A methionine on one strand of the head-tail adaptor protein from Chromobacterium lies beneath both helices of a 65-residue minibinder designed against it.

Target sequence: MRAGLLRHRGEIIGVGRAWFGLMEKAASADNAIAGLRVASFVELRARADTPLSPMSHVRIGARLFVVMFSRATPGGQAAAVVELAGQPARYLPREGQPVPTRCHVQRDAVLVGENNSRVVYRARLEVPLIECPRPQPGDKIEVGGVVYTVSALAHDGDDGIVRAVWGDARKAIDED

Starting binder: MSLPEIEFQFRITPIYIFAMLKKIIESDDDDDDDDDKEEDIEFLKEMLEHMLKLFIKYLEKKMNQ

Computed backbone of the complex, before any changes:
Amino acid sequence: MRAGLLRHRGEIIGVGRAWFGLMEKAASADNAIAGLRVASFVELRARADTPLSPMSHVRIGARLFVVMFSRATPGGQAAAVVELAGQPARYLPREGQPVPTRCHVQRDAVLVGENNSRVVYRARLEVPLIECPRPQPGDKIEVGGVVYTVSALAHDGDDGIVRAVWGDARKAIDED
Amino acid sequence: MSLPEIEFQFRITPIYIFAMLKKIIESDDDDDDDDDKEEDIEFLKEMLEHMLKLFIKYLEKKMNQ
Repeated sequence: MRAGLLRHRGEIIGVGRAWFGLMEKAASADNAIAGLRVASFVELRARADTPLSPMSHVRIGARLFVVMFSRATPGGQAAAVVELAGQPARYLPREGQPVPTRCHVQRDAVLVGENNSRVVYRARLEVPLIECPRPQPGDKIEVGGVVYTVSALAHDGDDGIVRAVWGDARKAIDED
Repeated sequence: MSLPEIEFQFRITPIYIFAMLKKIIESDDDDDDDDDKEEDIEFLKEMLEHMLKLFIKYLEKKMNQ
């Protein structure tokens, strides 16, 4: 194992703070992405006594990682992680304070009926449940300068970590 | 791990494996340090073992549903 430096202060969400090394692998493949999920080729290094478990969420600055598995090393432990990336976003619940988060957006365009003057954009949005625990219809997500109203939960879109929802955008219509 | 957590990892683990395999295959031995290639191979082995463990856990949980 190459020696890692634990220079990054991070938070194991719900557990506590710790020091981490971020060991980015060289010459990574250019597209290891599944929506919000990125195989960023990062190995997370920590002290042996750091309480990392599979599925731990680690926040380092603006970056959010999920531990897949870890192994002991002579210098501590090393973890393979998935990054939850996407774009900067704000989650706007109907009740409560706006929450800074991250969001992956897959846009679709839906032309409604025989009225060519009306365009309804429907997007599939993914957010991390650790930051947005209960997205509900009627909540809003602001991302990329667009405000989406959550119209439905995506049926196939919940793996306990990342939640997918359908969003309706009003920006193309409401920018009068 | 819960069934949804296994599904989360299923969505990304094969992509990780293919990306690592591609990196190793496309790597010439022009690195100054063969330890890097050995670490990449060991990491790939660990990801493959992890994928197998996930698959077994998935089957066990589906059989108990």

That methionine, Met68, belongs to a greasy patch with the target's Met55, Phe41 and Phe69, bordered by charged residues. All structures and outcomes here are computed, not measured.

## Variant 1

Q: Is Q9F/Y16N predicted to out-bind the starting design?

A: No, it falls short. The binder's Gln9 hydrogen-bonds to the backbone of the target's Met68, while its Tyr16 covers the target's Ala39, Phe41 and Met68. Phenylalanine's side chain cannot make that bond, and asparagine covers less surface. Either loss could matter, but the variant cannot be placed reliably.

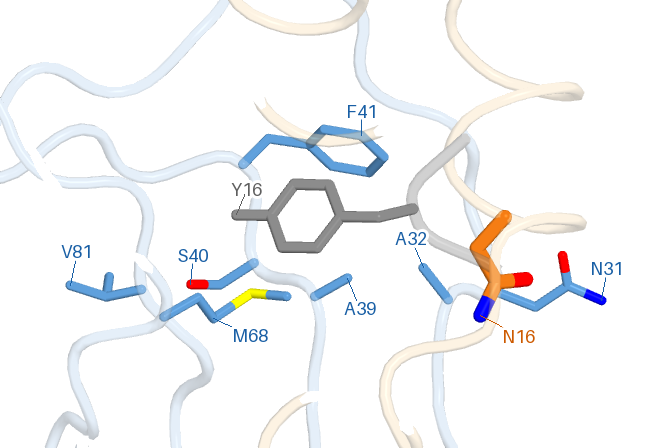
Y16N laid onto the earlier design's pose near the target's Ala39, Phe41 and Met68, with the old side chain gray, the new one orange and target residues blue. Throughout, dashed lines are the polar contacts of just the one model drawn; the description keeps to bonds found in a majority of the models.

## Variant 2

Q: What is your best estimate of how F8I/R11N affects binding?

A: It weakens it greatly, by this estimate. The binder's Phe8 nestles among target residues including Arg37, Met55 and Ile161, and its Arg11 hydrogen-bonds to the backbone of the target's Asp156. Shorter side chains may reach neither site, though no trustworthy pose emerges to check.

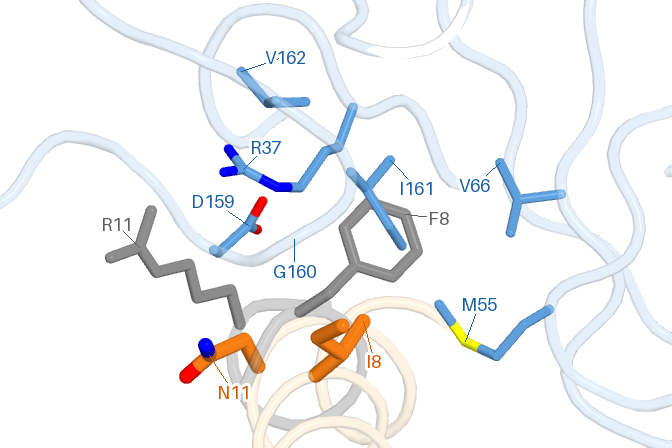
F8I/R11N near the target's Arg37, Met55, Asp159 and Ile161.

## Variant 3

Q: Is predicted binding better after F8L/R11F, or not?

A: Not. It's far worse, and the binder's position is again uncertain. Leucine keeps position 8 hydrophobic, so that pocket may need a broad, flat ring. However, the binder also loses Arg11's charge and hydrogen bonding, and the effects cannot be separated.

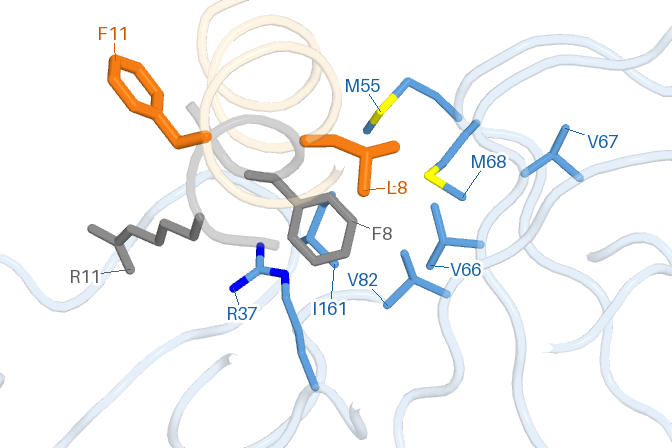
F8L/R11F near the target's Arg37, Met55, Val82 and Ile161.

## Variant 4

Q: So if I introduce M1V/F43W, does predicted binding go down?

A: Yes, it drops. Originally, the binder's Met1 rests on the target's Met55, and its Phe43 on the target's Ala80. Valine has less reach and tryptophan may be too bulky, but without a dependable pose both explanations are guesses.

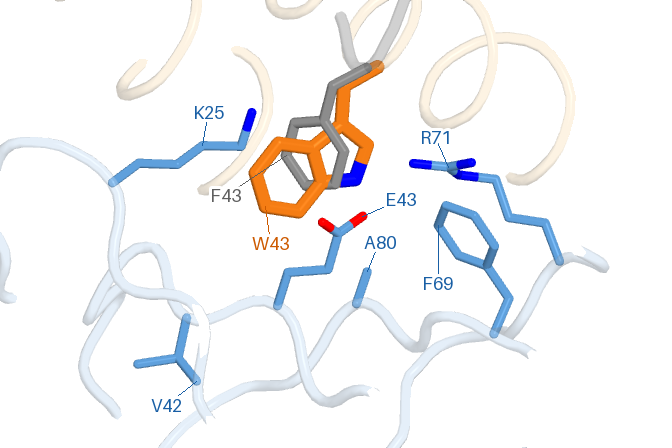
F43W near the target's Phe69, Arg71 and Ala80.

## Variant 5

Q: Briefly, what is the expected effect of R11Y/I12F?

A: It is expected to diminish binding. The binder's Tyr11 only grazes the target's Ala34, giving up arginine's hydrogen bond. Its Phe12 keeps isoleucine's contacts and adds the target's Met68, but its Phe8 loses the target's Leu84, Asp159 and Val162. The new ring may crowd its neighbour.

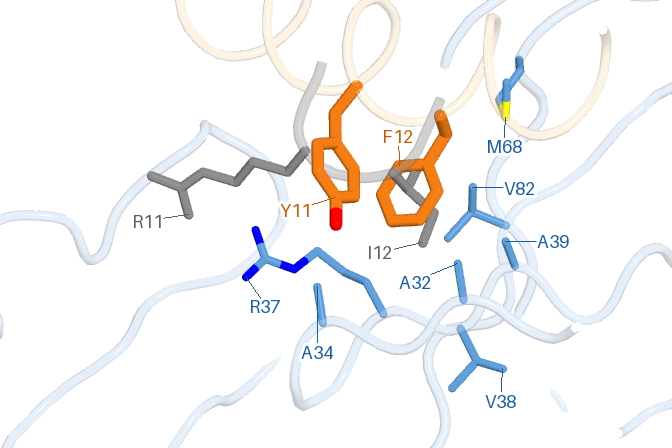
R11Y/I12F near the target's Ala34, Arg37, Met68 and Val82.

## Variant 6

Q: If M1Y/A19M were the only difference, would predicted binding remain the same?

A: No, it would decrease. The binder's Tyr1 keeps the target's Met55 and gains Pro54 and a hydrogen bond to Met68's backbone. At binder position 19, methionine leaves the target's Phe41 for the loop from Asp30 to Ala32. Trading an aromatic partner for a partly polar loop may outweigh the gains.

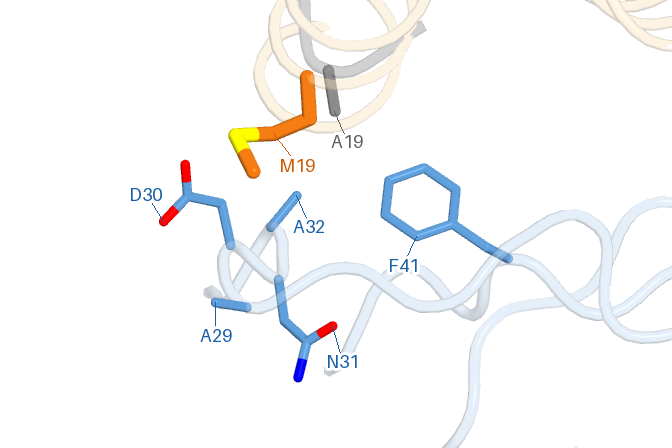
A19M near the target's Asp30, Asn31, Ala32 and Phe41.

## Variant 7

Q: Is P4K predicted to out-bind the best design so far, still the starting one?

A: Yes, it is. Proline merely touches the target's Asp159. Lysine keeps that contact, reaches Gly160 and forms a salt bridge with Asp158, so a positive charge appears to suit this acidic loop. Elsewhere, the binder's Phe8 gains the target's Met68 while losing Val66, Val82 and Leu84, and its Tyr16 hydrogen-bonds to the backbone of the target's Val42. P4K is carried forward.

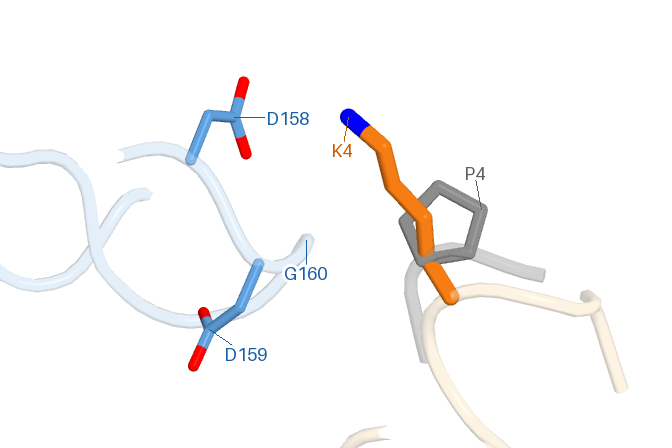
P4K beside the target's Asp158, Asp159 and Gly160.

## Variant 8

Q: Would you estimate that F8T/I15E strengthens, weakens or preserves binding?

A: It weakens it sharply, by this estimate. The binder's Thr8 hydrogen-bonds to the backbone of the target's Asp159 but no longer reaches Arg37 or Met68. Binder position 15 swaps the target's Phe41 for Ile33 and a salt bridge with Arg37. The pose shifts, and Lys4 on the binder loses its salt bridge. The new polar bonds seem poor compensation for lost hydrophobic packing.

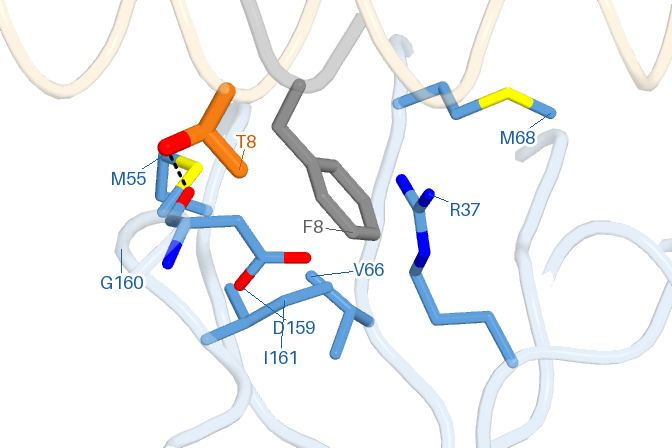
F8T near the target's Arg37, Met55, Met68 and Asp159.

## Variant 9

Q: Does the prediction improve with R11Q/F18L, or not?

A: Not. It's worse. In the best design so far, the binder's Arg11 sits near the target's like-charged Arg37 but forms a salt bridge with Asp159. Glutamine hydrogen-bonds to Arg37 and gives up the bridge, perhaps a poor exchange. Binder position 18 has no lasting target contact with either side chain, though an indirect effect is possible.

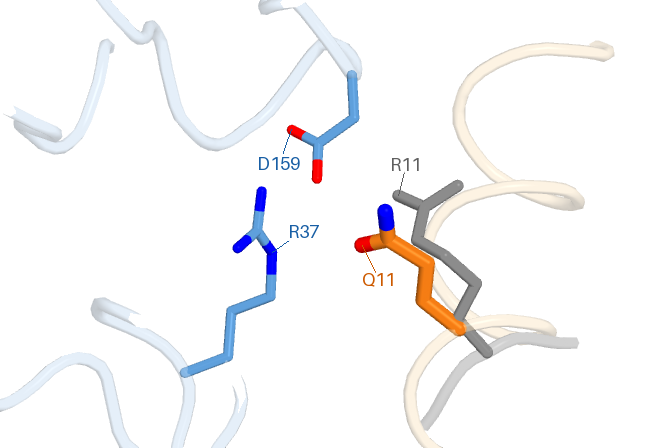
R11Q near the target's Arg37 and Asp159.

## Variant 10

Q: And if I introduce E5D/A19E, does computed binding fall?

A: Yes, it falls. The binder's Asp5 still touches the target's Met55, and its Glu19 keeps the target's Phe41 while adding Ala32. That puts a charge against nonpolar surface with no salt bridge, which is probably costly. Aspartate also favors helices less than glutamate does.

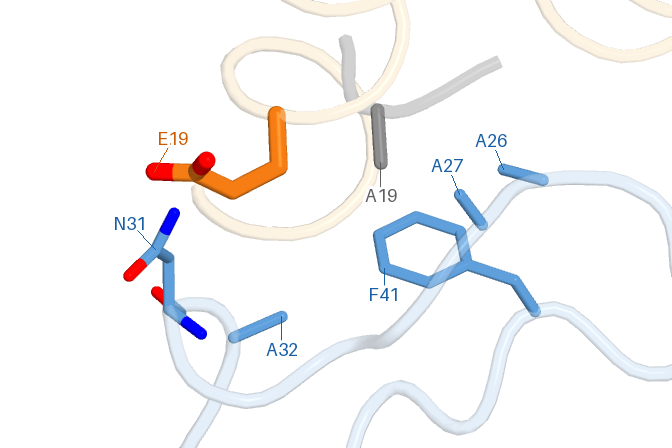
A19E near the target's Ala32 and Phe41.

## Variant 11

Q: What effect should I expect from Q9M?

A: It is expected to diminish binding greatly. Methionine touches the target's Met55 and Met68, as glutamine does, but loses the hydrogen bond to Met68's backbone. With no other mutation present, this points to glutamine's amide as an anchor that hydrophobic contact cannot replace.

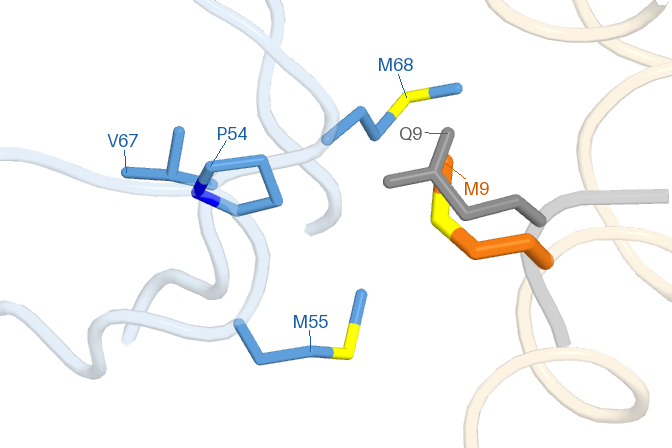
Q9M near the target's Met55 and Met68.

## Variant 12

Q: With Q9L as the only change, would modelled binding stay the same?

A: No, it would decrease. Leucine also keeps the target's Met55 and Met68 and forfeits the hydrogen bond, supporting the same inference. The contacts do not explain why it costs less than methionine.

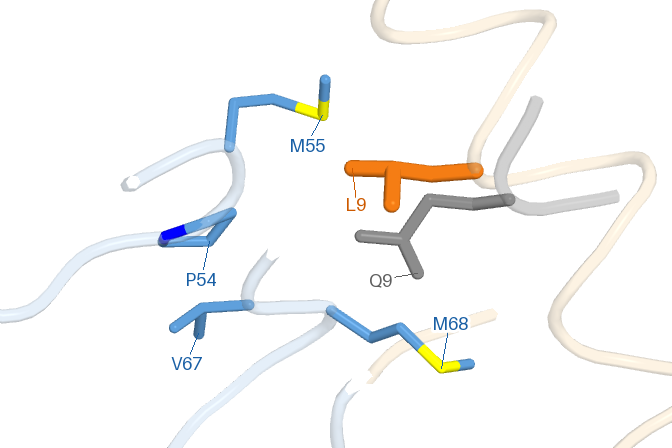
Q9L near the target's Met55 and Met68.

## Variant 13

Q: Can E39A/E46R out-bind the best design so far in the prediction?

A: No, it falls far short. The binder's Glu39 and Glu46 form salt bridges with the target's Arg45 and Arg71, respectively. Alanine removes the first and only brushes the target's Lys25, while arginine replaces the second with a meeting of positive charges. This basic edge seems to prefer acidic partners.

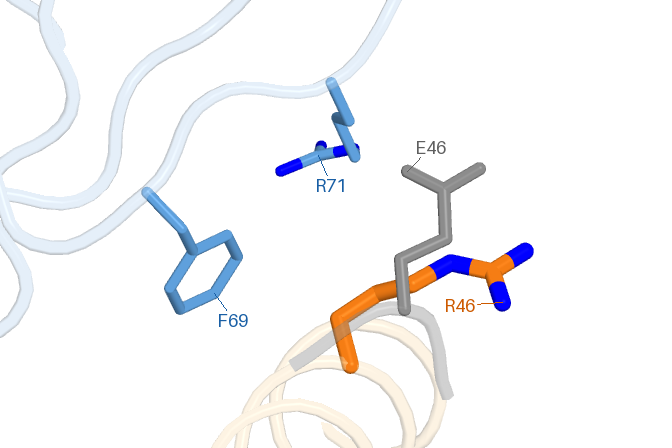
E46R near the target's Phe69 and Arg71.

## Variant 14

Q: How would you estimate the effect of A19L/F43M on binding?

A: It strengthens it, by this estimate. The binder's Leu19 stays on the target's Phe41, unlike the earlier methionine, and adds Asn31 without glutamate's charge. Its Met43 lets go of the target's Lys25, keeps Glu43, Phe69, Arg71 and Ala80, and reaches Ala78 and Ala79. A flexible chain may follow this strand better than a ring. Either mutation could be responsible, and both are carried forward.

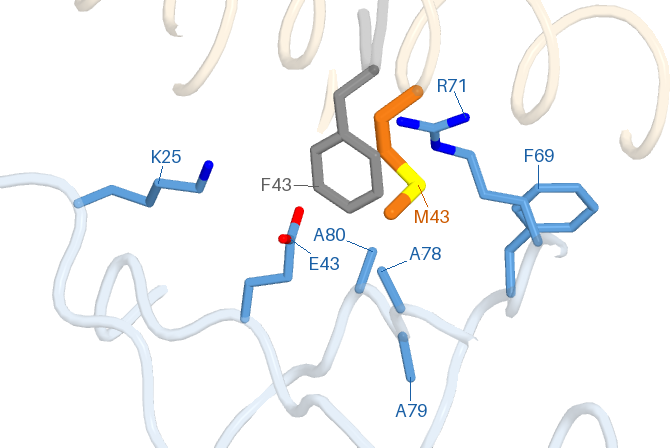
F43M near the target's Phe69, Arg71, Ala78, Ala79 and Ala80.

## Variant 15

Q: Is computed binding better after K23L/D36Q, or not?

A: Better, yes. The binder's Leu23 keeps lysine's contacts with the target's Ala26 and Phe41 and adds Lys25, plausibly helped by shedding a positive charge near that lysine. Binder position 36, previously without a stable contact, now lightly meets the target's Met23 and Lys25. Their separate contributions are unknown, and both are kept.

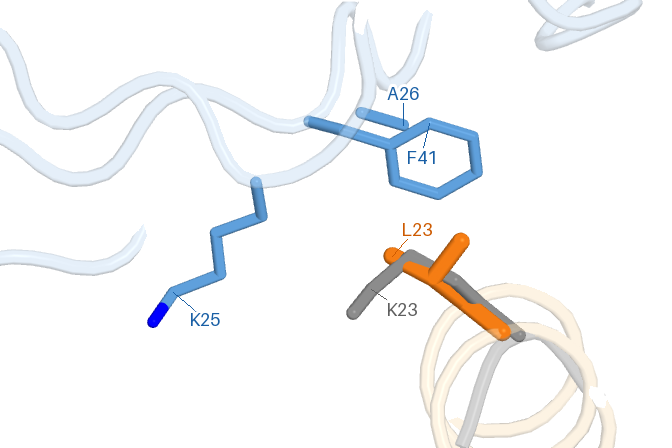
K23L near the target's Lys25, Ala26 and Phe41.

## What this target wants

The best design overall carries P4K/A19L/K23L/D36Q/F43M. It is predicted to bind far better than the starting design, with a confidently modelled interface.

Final binder: MSLKEIEFQFRITPIYIFLMLKLIIESDDDDDDDDQKEEDIEMLKEMLEHMLKLFIKYLEKKMNQ

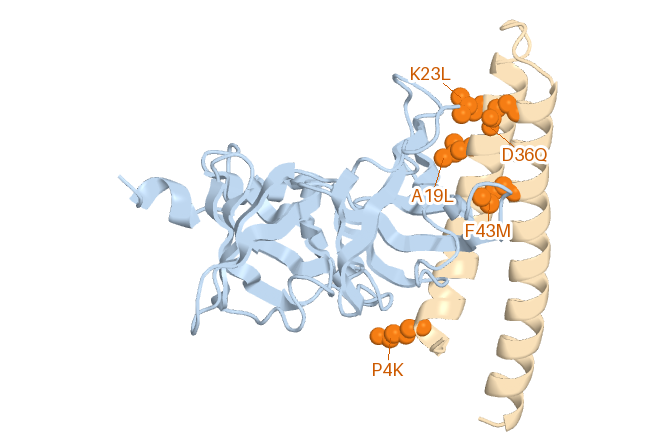
The final complex, with the target pale blue, the binder pale orange and side chains that differ from the start as orange spheres.

The clearest lessons come from single mutations. The predictions favor lysine at binder position 4, facing the target's Asp158, and glutamine at 9, hydrogen-bonded to the backbone of the target's Met68.

Paired mutations give less certain guidance. On the binder's first helix, the predictions favor phenylalanine at 8 among the target's Arg37, Met55 and Ile161, arginine at 11 beside Asp159, and leucines at 19 and 23 against Phe41. The binder's Ile12 and Tyr16 complete this face. On the second helix, they favor methionine at 43 over the target's Ala78 to Ala80, and glutamates at 39 and 46 toward Arg45 and Arg71.

They disfavor hydrophobic replacements at binder position 9 and, more tentatively, smaller side chains at 8 or 16, bulky rings at 12 or 43, a negative charge at 19, and a positive charge facing the target's Arg71.